Side-chain changes in a minibinder against a DUF1844 protein

The surface covered by this binder was a largely helical face of a DUF1844 domain-containing protein from Ferrimicrobium, where aromatic and aliphatic side chains lay among charged and polar ones. All structures and outcomes described here were computed, and none was measured.

Target sequence: MPAEDEKILQLQQELLNADPATIVANHAYGLFELAGLYLGATPPRLNDASLAIDAFAGMLSAIEDRLGDVGEPLQDGLRQLQAAFIQVAKLDHEPNRTPPMTPNSSASD

Starting binder, 72 residues: MSERRGDILLSNRGYRRIIRAYFRSQRELLEKLRKGAKEKGADPEVLEFIERQMKIMEERKKAYEEEFKELD

Here is the predicted structure of the unmutated complex.
């Protein structure tokens, strides 16, 4: 067995020893972050955000009660993303923008 | 320029709370993975990989916190 395969197996074993609710919660947080990134893009990537939000919602609908203490924050995050989607979609359909200074764009390099 | 679209979400106090919870959860997971690997005598490259993921996570968290501060 190649040495790289042994290192992969060691990492996989640590994942198997970790709490599955913690692992799954981190994937849910990942979908939350991904949706936020698409909503915050310039221009916003609304179809991609919608995909991430729908995946996040479906995941929480199925298993939120099995995520312990993080279930409530994640459900709150879903509500925040859904509200933000509506706000961003409304502004994006009015493509009139006045370009103020862009300090946040510079900061995000 | 639609740099303001993301400001709606990044300025929201509830959103920021959840982003912080995300990084707290990732840190806890990565710390547990490192501890388990170390206890089992994992190859040093496995430990270094986990530690690189922790460093990347902290840099991402810092970038969010800087963005939050600039929008306040």

The binder's first helix rested against target Leu39, Val88 and Leu91. Its second ran past target Asp76, Phe32 and Tyr29 to Glu14, and its third reached target Lys7, Leu11 and Glu33. Each variant was made from the best design so far, called the parent sequence, and compared with it.

When S2D+S25I was applied, predicted binding went down. Binder Ser2 had no steady contact, whereas Ser25 had hydrogen-bonded to target Asn26 and lain against Tyr29. Isoleucine cannot make that bond, a possible cost, but the variant could not be placed reliably on the target and neither change was isolated. Both were dropped.

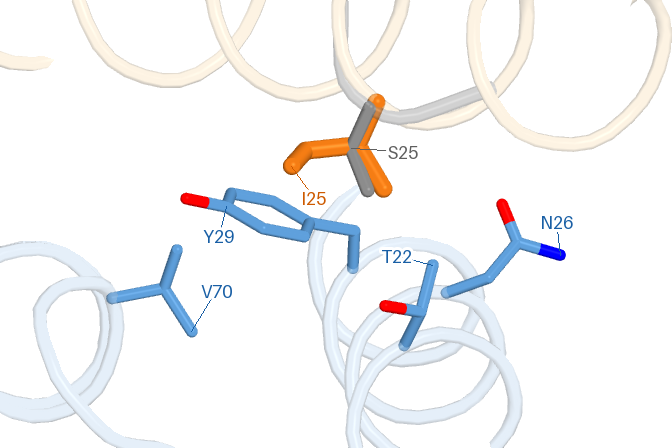
S25I, with the old side chain gray, the new one orange, and target Thr22, Asn26, Tyr29 and Val70 blue. Here and below, any dashes link polar atoms that lie close in one sampled model; the text follows the consensus of the predictions, so the two can differ.

The G14I variant gained predicted affinity. In the binder's second helix, Gly14 had only grazed target Gln80, while isoleucine packed against both Asp76 and Gln80. The added bulk probably filled empty space, although other contacts shifted too, and binder Tyr22 lost its hydrogen bond to target Glu33. G14I was carried forward.

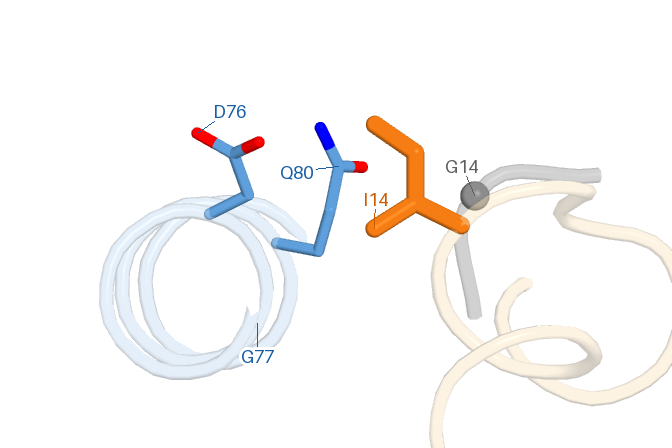
G14I beside target Asp76, Gly77 and Gln80.

The prediction for E3Y+G36N+E45Q placed it far below the parent sequence. Binder Glu3 had no steady partner, Gly36 had brushed target Glu14, and Glu45 had formed a salt bridge with target Lys7 while lying near the like-charged Glu4. Glutamine would remove both the attraction and the repulsion, but without a trustworthy pose the cause remained open.

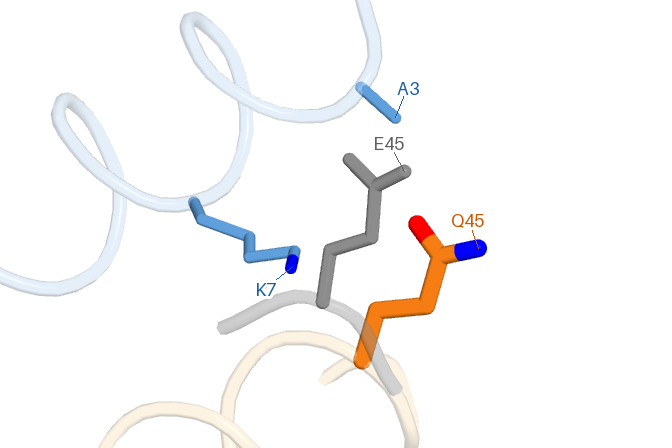
E45Q near target Ala3 and Lys7.

With M1W applied, predicted binding fell sharply. The binder's first residue had made no lasting contact, and the tryptophan variant had no dependable placement on the target. The contacts did not explain this loss.

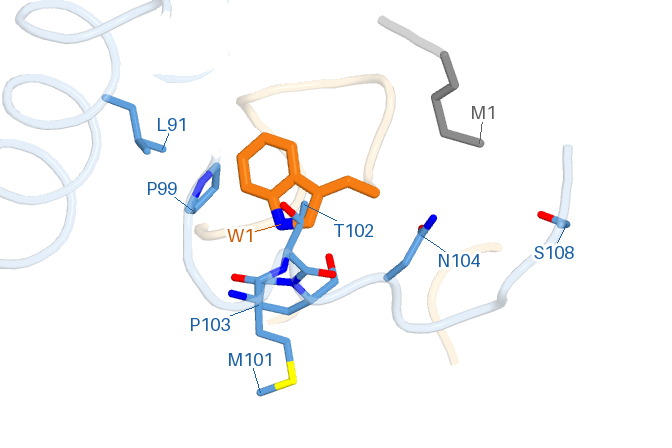
M1W laid onto the earlier design's pose, near target Leu91, Pro99 and Met101.

The K40R variant gained affinity in the model and became the parent sequence. Both lysine and arginine, late in the binder's second helix, formed a salt bridge with target Glu14. Arginine's flat guanidinium group can meet both oxygens of a carboxylate, which may have improved the pairing. Elsewhere, binder Leu9 lost contact with target Leu81 and Ala84.

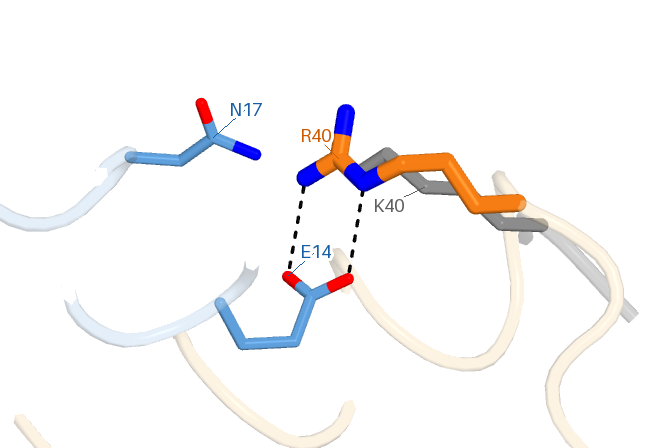
K40R with target Glu14 and Asn17.

Modelling put I18L+L33A+R40T far below the parent sequence. Binder Leu18 kept isoleucine's contacts with target Phe32 and Pro73 but lost Tyr29. Binder Ala33 gave up packing against target Glu14 and Leu15, and Thr40 gave up the salt bridge to Glu14. Stripping so much from around one glutamate was a plausible cause, though no single change could be blamed.

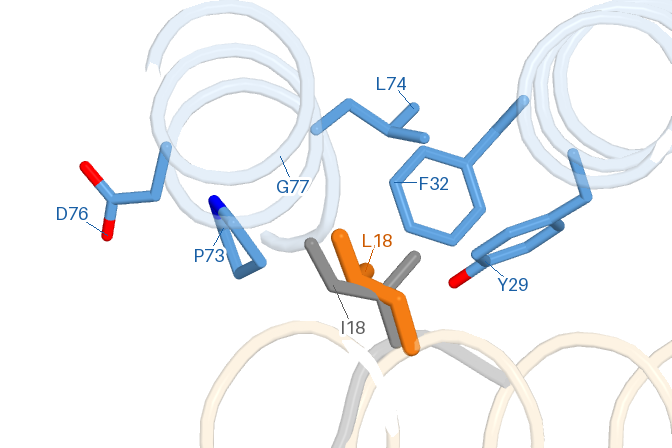
I18L among target Tyr29, Phe32, Pro73 and Asp76.

When I18T+S25N was applied, predicted binding went up. Binder Thr18, branched like isoleucine but smaller, retained target Tyr29 and Phe32 while releasing Pro73. Binder Asn25 stayed against target Tyr29 and exchanged serine's hydrogen bond to Asn26 for one to the backbone of Thr22. The amide's longer reach may have helped, but the gain belonged to the pair, and both changes were kept.

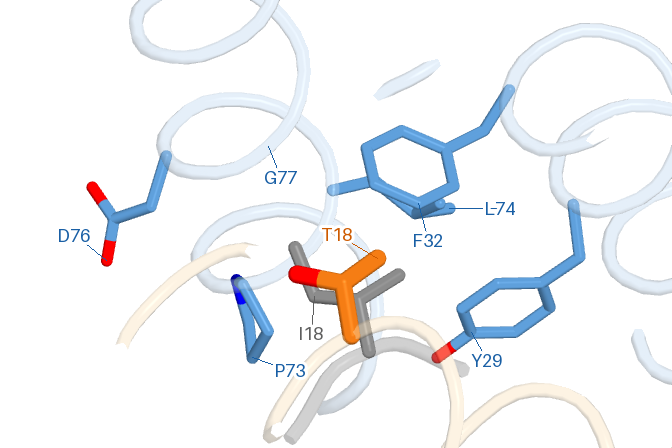
I18T among target Tyr29, Phe32, Pro73 and Asp76.

The S2N variant roughly kept its predicted affinity. Neither serine nor asparagine at the binder's amino end held a steady contact. Binder Arg40 picked up target Asn17 without evident benefit, and the parent sequence stood.

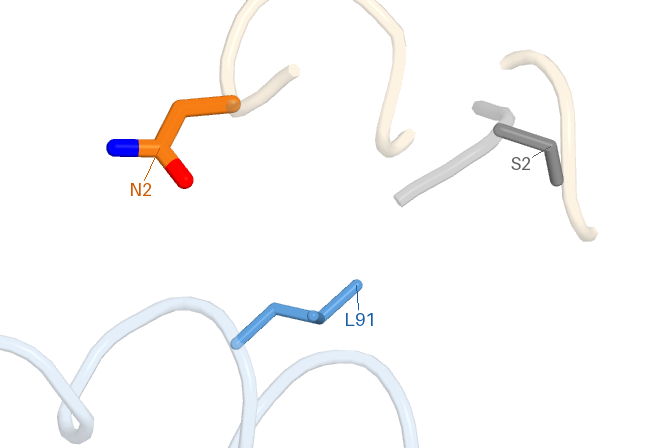
S2N near target Leu91, with the old binder laid onto the new pose.

The computed ranking placed R60M far below the parent sequence. Arg60, in the binder's third helix, had formed a salt bridge with target Glu33, which methionine scarcely reached. Since this lone change kept a long side chain but removed its charge, the ion pair was probably important.

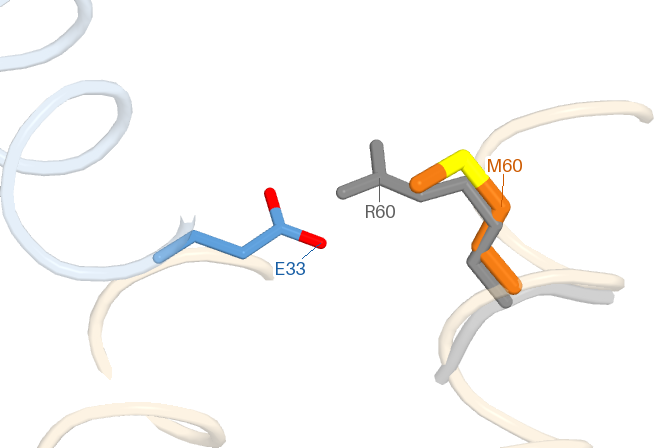
R60M opposite target Glu33.

With N25W applied, predicted binding dropped steeply. The binder's new tryptophan lay against target Thr22, Tyr29 and Val70, but asparagine's hydrogen bond to the Thr22 backbone was gone. This site appeared to suit a small polar group better than a large ring, even one that reached more of the target.

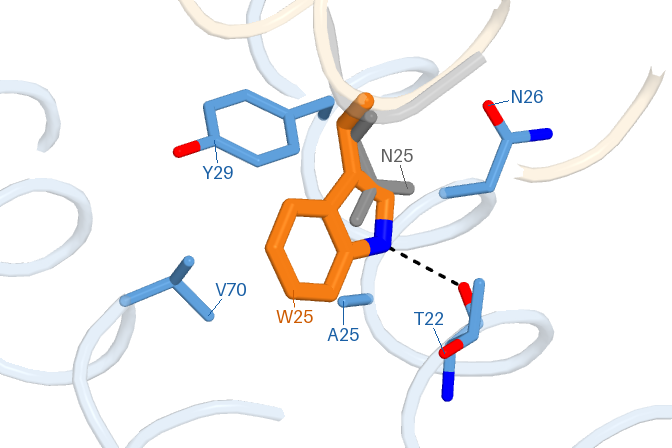
N25W beside target Thr22, Asn26, Tyr29 and Val70.

The R5L+R40S variant lost predicted affinity. In the binder's first helix, Arg5 had touched target Pro44, and leucine added Val88 and Leu91. Binder Ser40 replaced the salt bridge to target Glu14 with a hydrogen bond. The lost charge pairing may have outweighed any benefit from the new hydrophobic contacts.

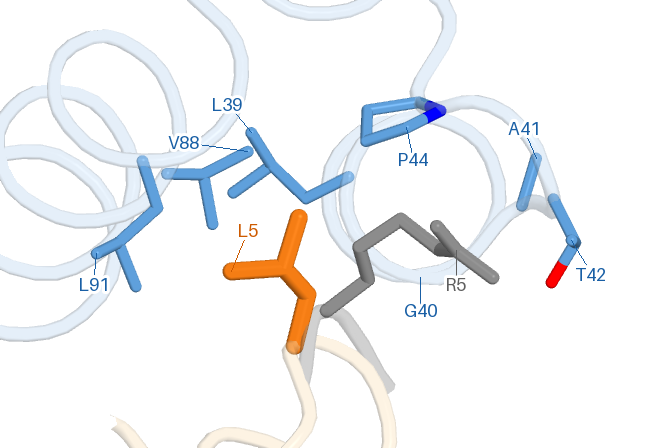
R5L near target Pro44, Val88 and Leu91.

The model ranked R5Q+A21I far below the parent sequence. Binder Gln5 reached target Val88 and Leu91 as well as Pro44, and Ile21 added target Pro73 to alanine's contact with Tyr29. However, binder Ile14 lost target Gln80, and binder Asn25 lost its bond to the Thr22 backbone. Bulk at position 21 may have displaced the second helix, though that change was not tested alone.

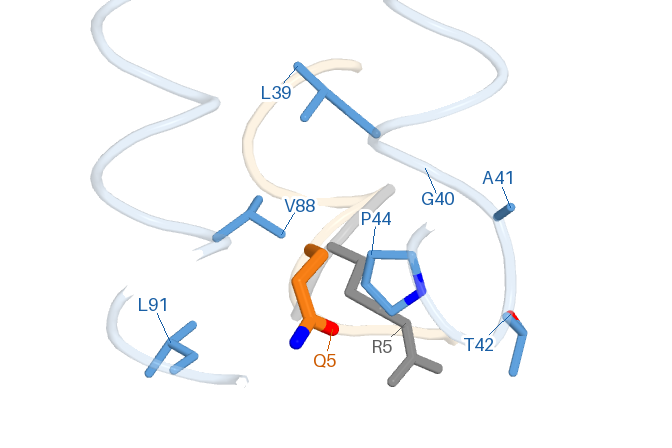
R5Q near target Pro44, Val88 and Leu91.

When R40A+F49M was applied, predicted binding went down. Binder Met49 packed against target Leu11 as phenylalanine had, but Ala40 could not maintain the salt bridge to target Glu14. Every variant that removed Arg40 had thus fared worse, which suggested that its charge mattered, although each carried other changes.

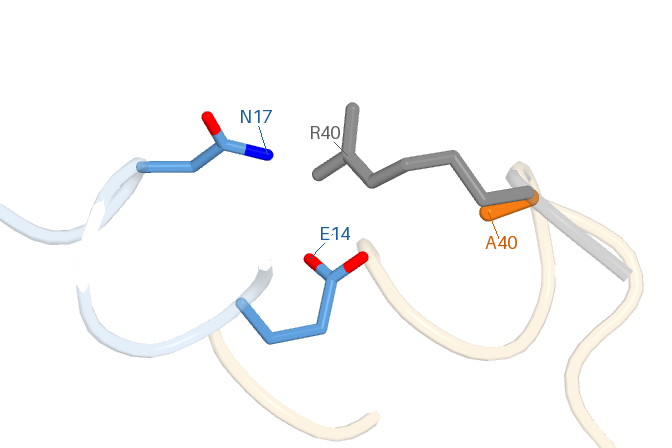
R40A with target Glu14 and Asn17.

The G6Q variant held about the same predicted affinity and was not kept. Like glycine, glutamine in the binder's first helix only skimmed target Gly40, so its length added no real contact. Binder Ile19 gained packing against target Glu33, while Tyr22 lost its hydrogen bond to that residue.

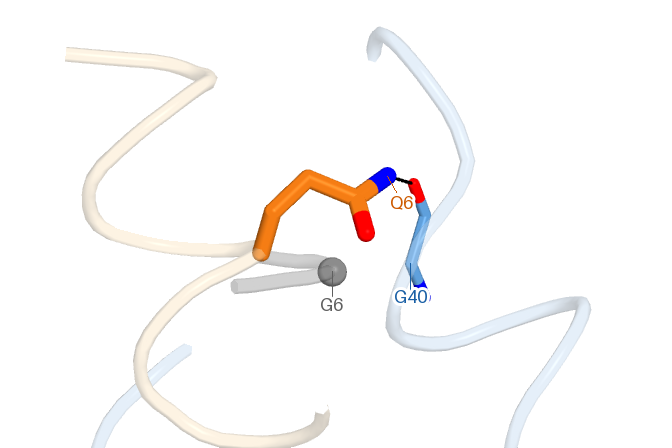
G6Q opposite target Gly40.

The prediction for R5A+G6A+E28S placed it above the parent sequence, and all three changes were kept. Binder Ala5 packed against target Val88 where arginine had touched Pro44, and Ala6 turned a glancing contact with target Gly40 into packing. Binder Ser28 lost glutamate's faint contact with target Thr22, and binder Asn12 lost a hydrogen bond to target Gln80. Alanine favors helices more than glycine does, and its methyl group can nestle against an opposing glycine. A snugger first helix was therefore plausible, but the contributions were not separated.

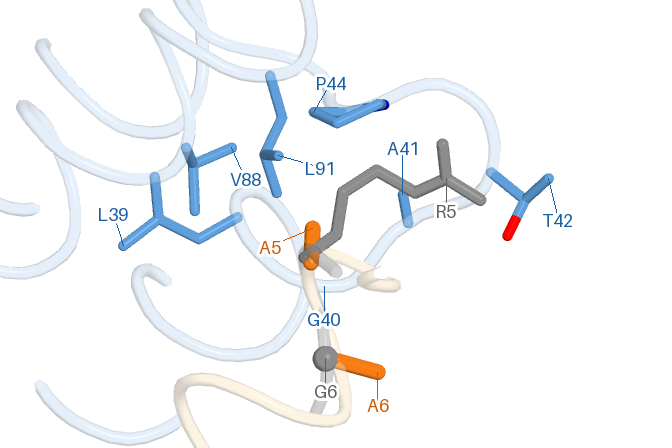
R5A+G6A near target Gly40, Pro44 and Val88.

When S2N was applied to this new parent sequence, predicted binding stayed about flat. As before, binder position 2 found no steady partner with either side chain, and serine was retained.

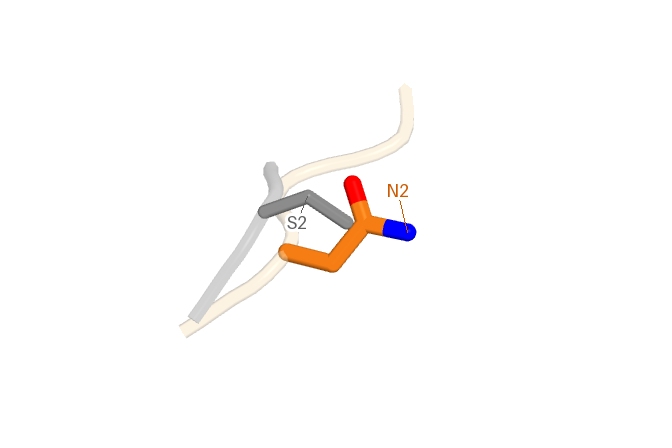
S2N, with no target residue close enough to be drawn.

The I19M+A42N variant suffered a large loss of predicted affinity. Binder Met19 kept isoleucine's contact with target Phe32 and added Glu33, while Asn42, in a loop, lost alanine's slight touch on target Gln10. Binder Ile8 gained packing, but the hydrogen bond from binder Tyr22 to target Glu33 disappeared, as did the packing of binder Ala6 and Ala37. Either change could have shifted the fit.

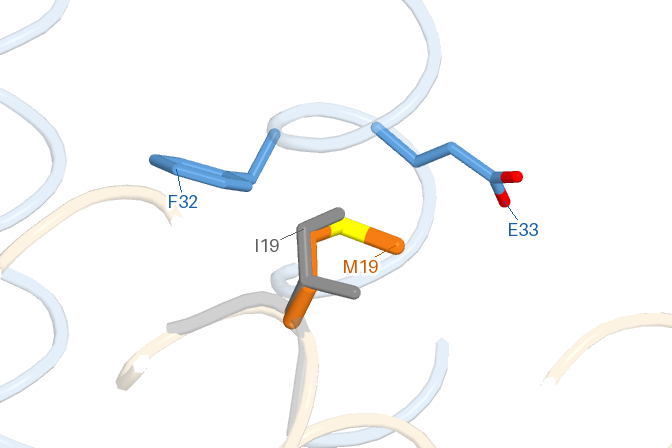
I19M beside target Phe32 and Glu33.

The best design overall combined R5A+G6A+G14I+I18T+S25N+E28S+K40R. It was predicted to bind far better than the starting binder, with a confidently modelled interface.

Final sequence: MSERAADILLSNRIYRRTIRAYFRNQRSLLEKLRKGAKERGADPEVLEFIERQMKIMEERKKAYEEEFKELD

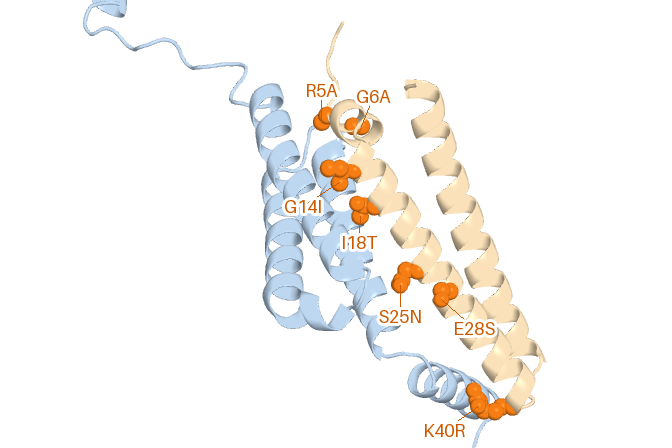
The whole final complex, with the target pale blue, the binder pale orange and side chains that differ from the start as orange spheres.

Taken together, the predictions favored positive charges facing the target's acids. The clearest cases were binder Arg60 opposite target Glu33 and binder Arg40 opposite target Glu14. Binder Arg17 also paired with target Asp76 and, with the charges reversed, binder Glu45 with target Lys7, though neither was tested alone.

The preferred packing placed binder Ile14 against target Asp76 and Gln80. It retained binder Leu9 on target Leu39, Tyr15 and Ile19 on target Phe32, Leu29 on target Ile23, Leu33 on target Leu15, and Val46, Phe49 and Ile50 around target Leu11, with binder Tyr22 and Tyr64 hydrogen-bonded to target Glu33.

Compact binder residues were favored around target Tyr29, namely Thr18, Ala21 and a hydrogen-bonding Asn25, as were alanines at binder positions 5 and 6, although most of this evidence came from combined changes. The predictions argued against neutralizing the arginines at binder positions 40 and 60, placing tryptophan at position 1, or adding hydrophobic bulk at position 25 and perhaps 21.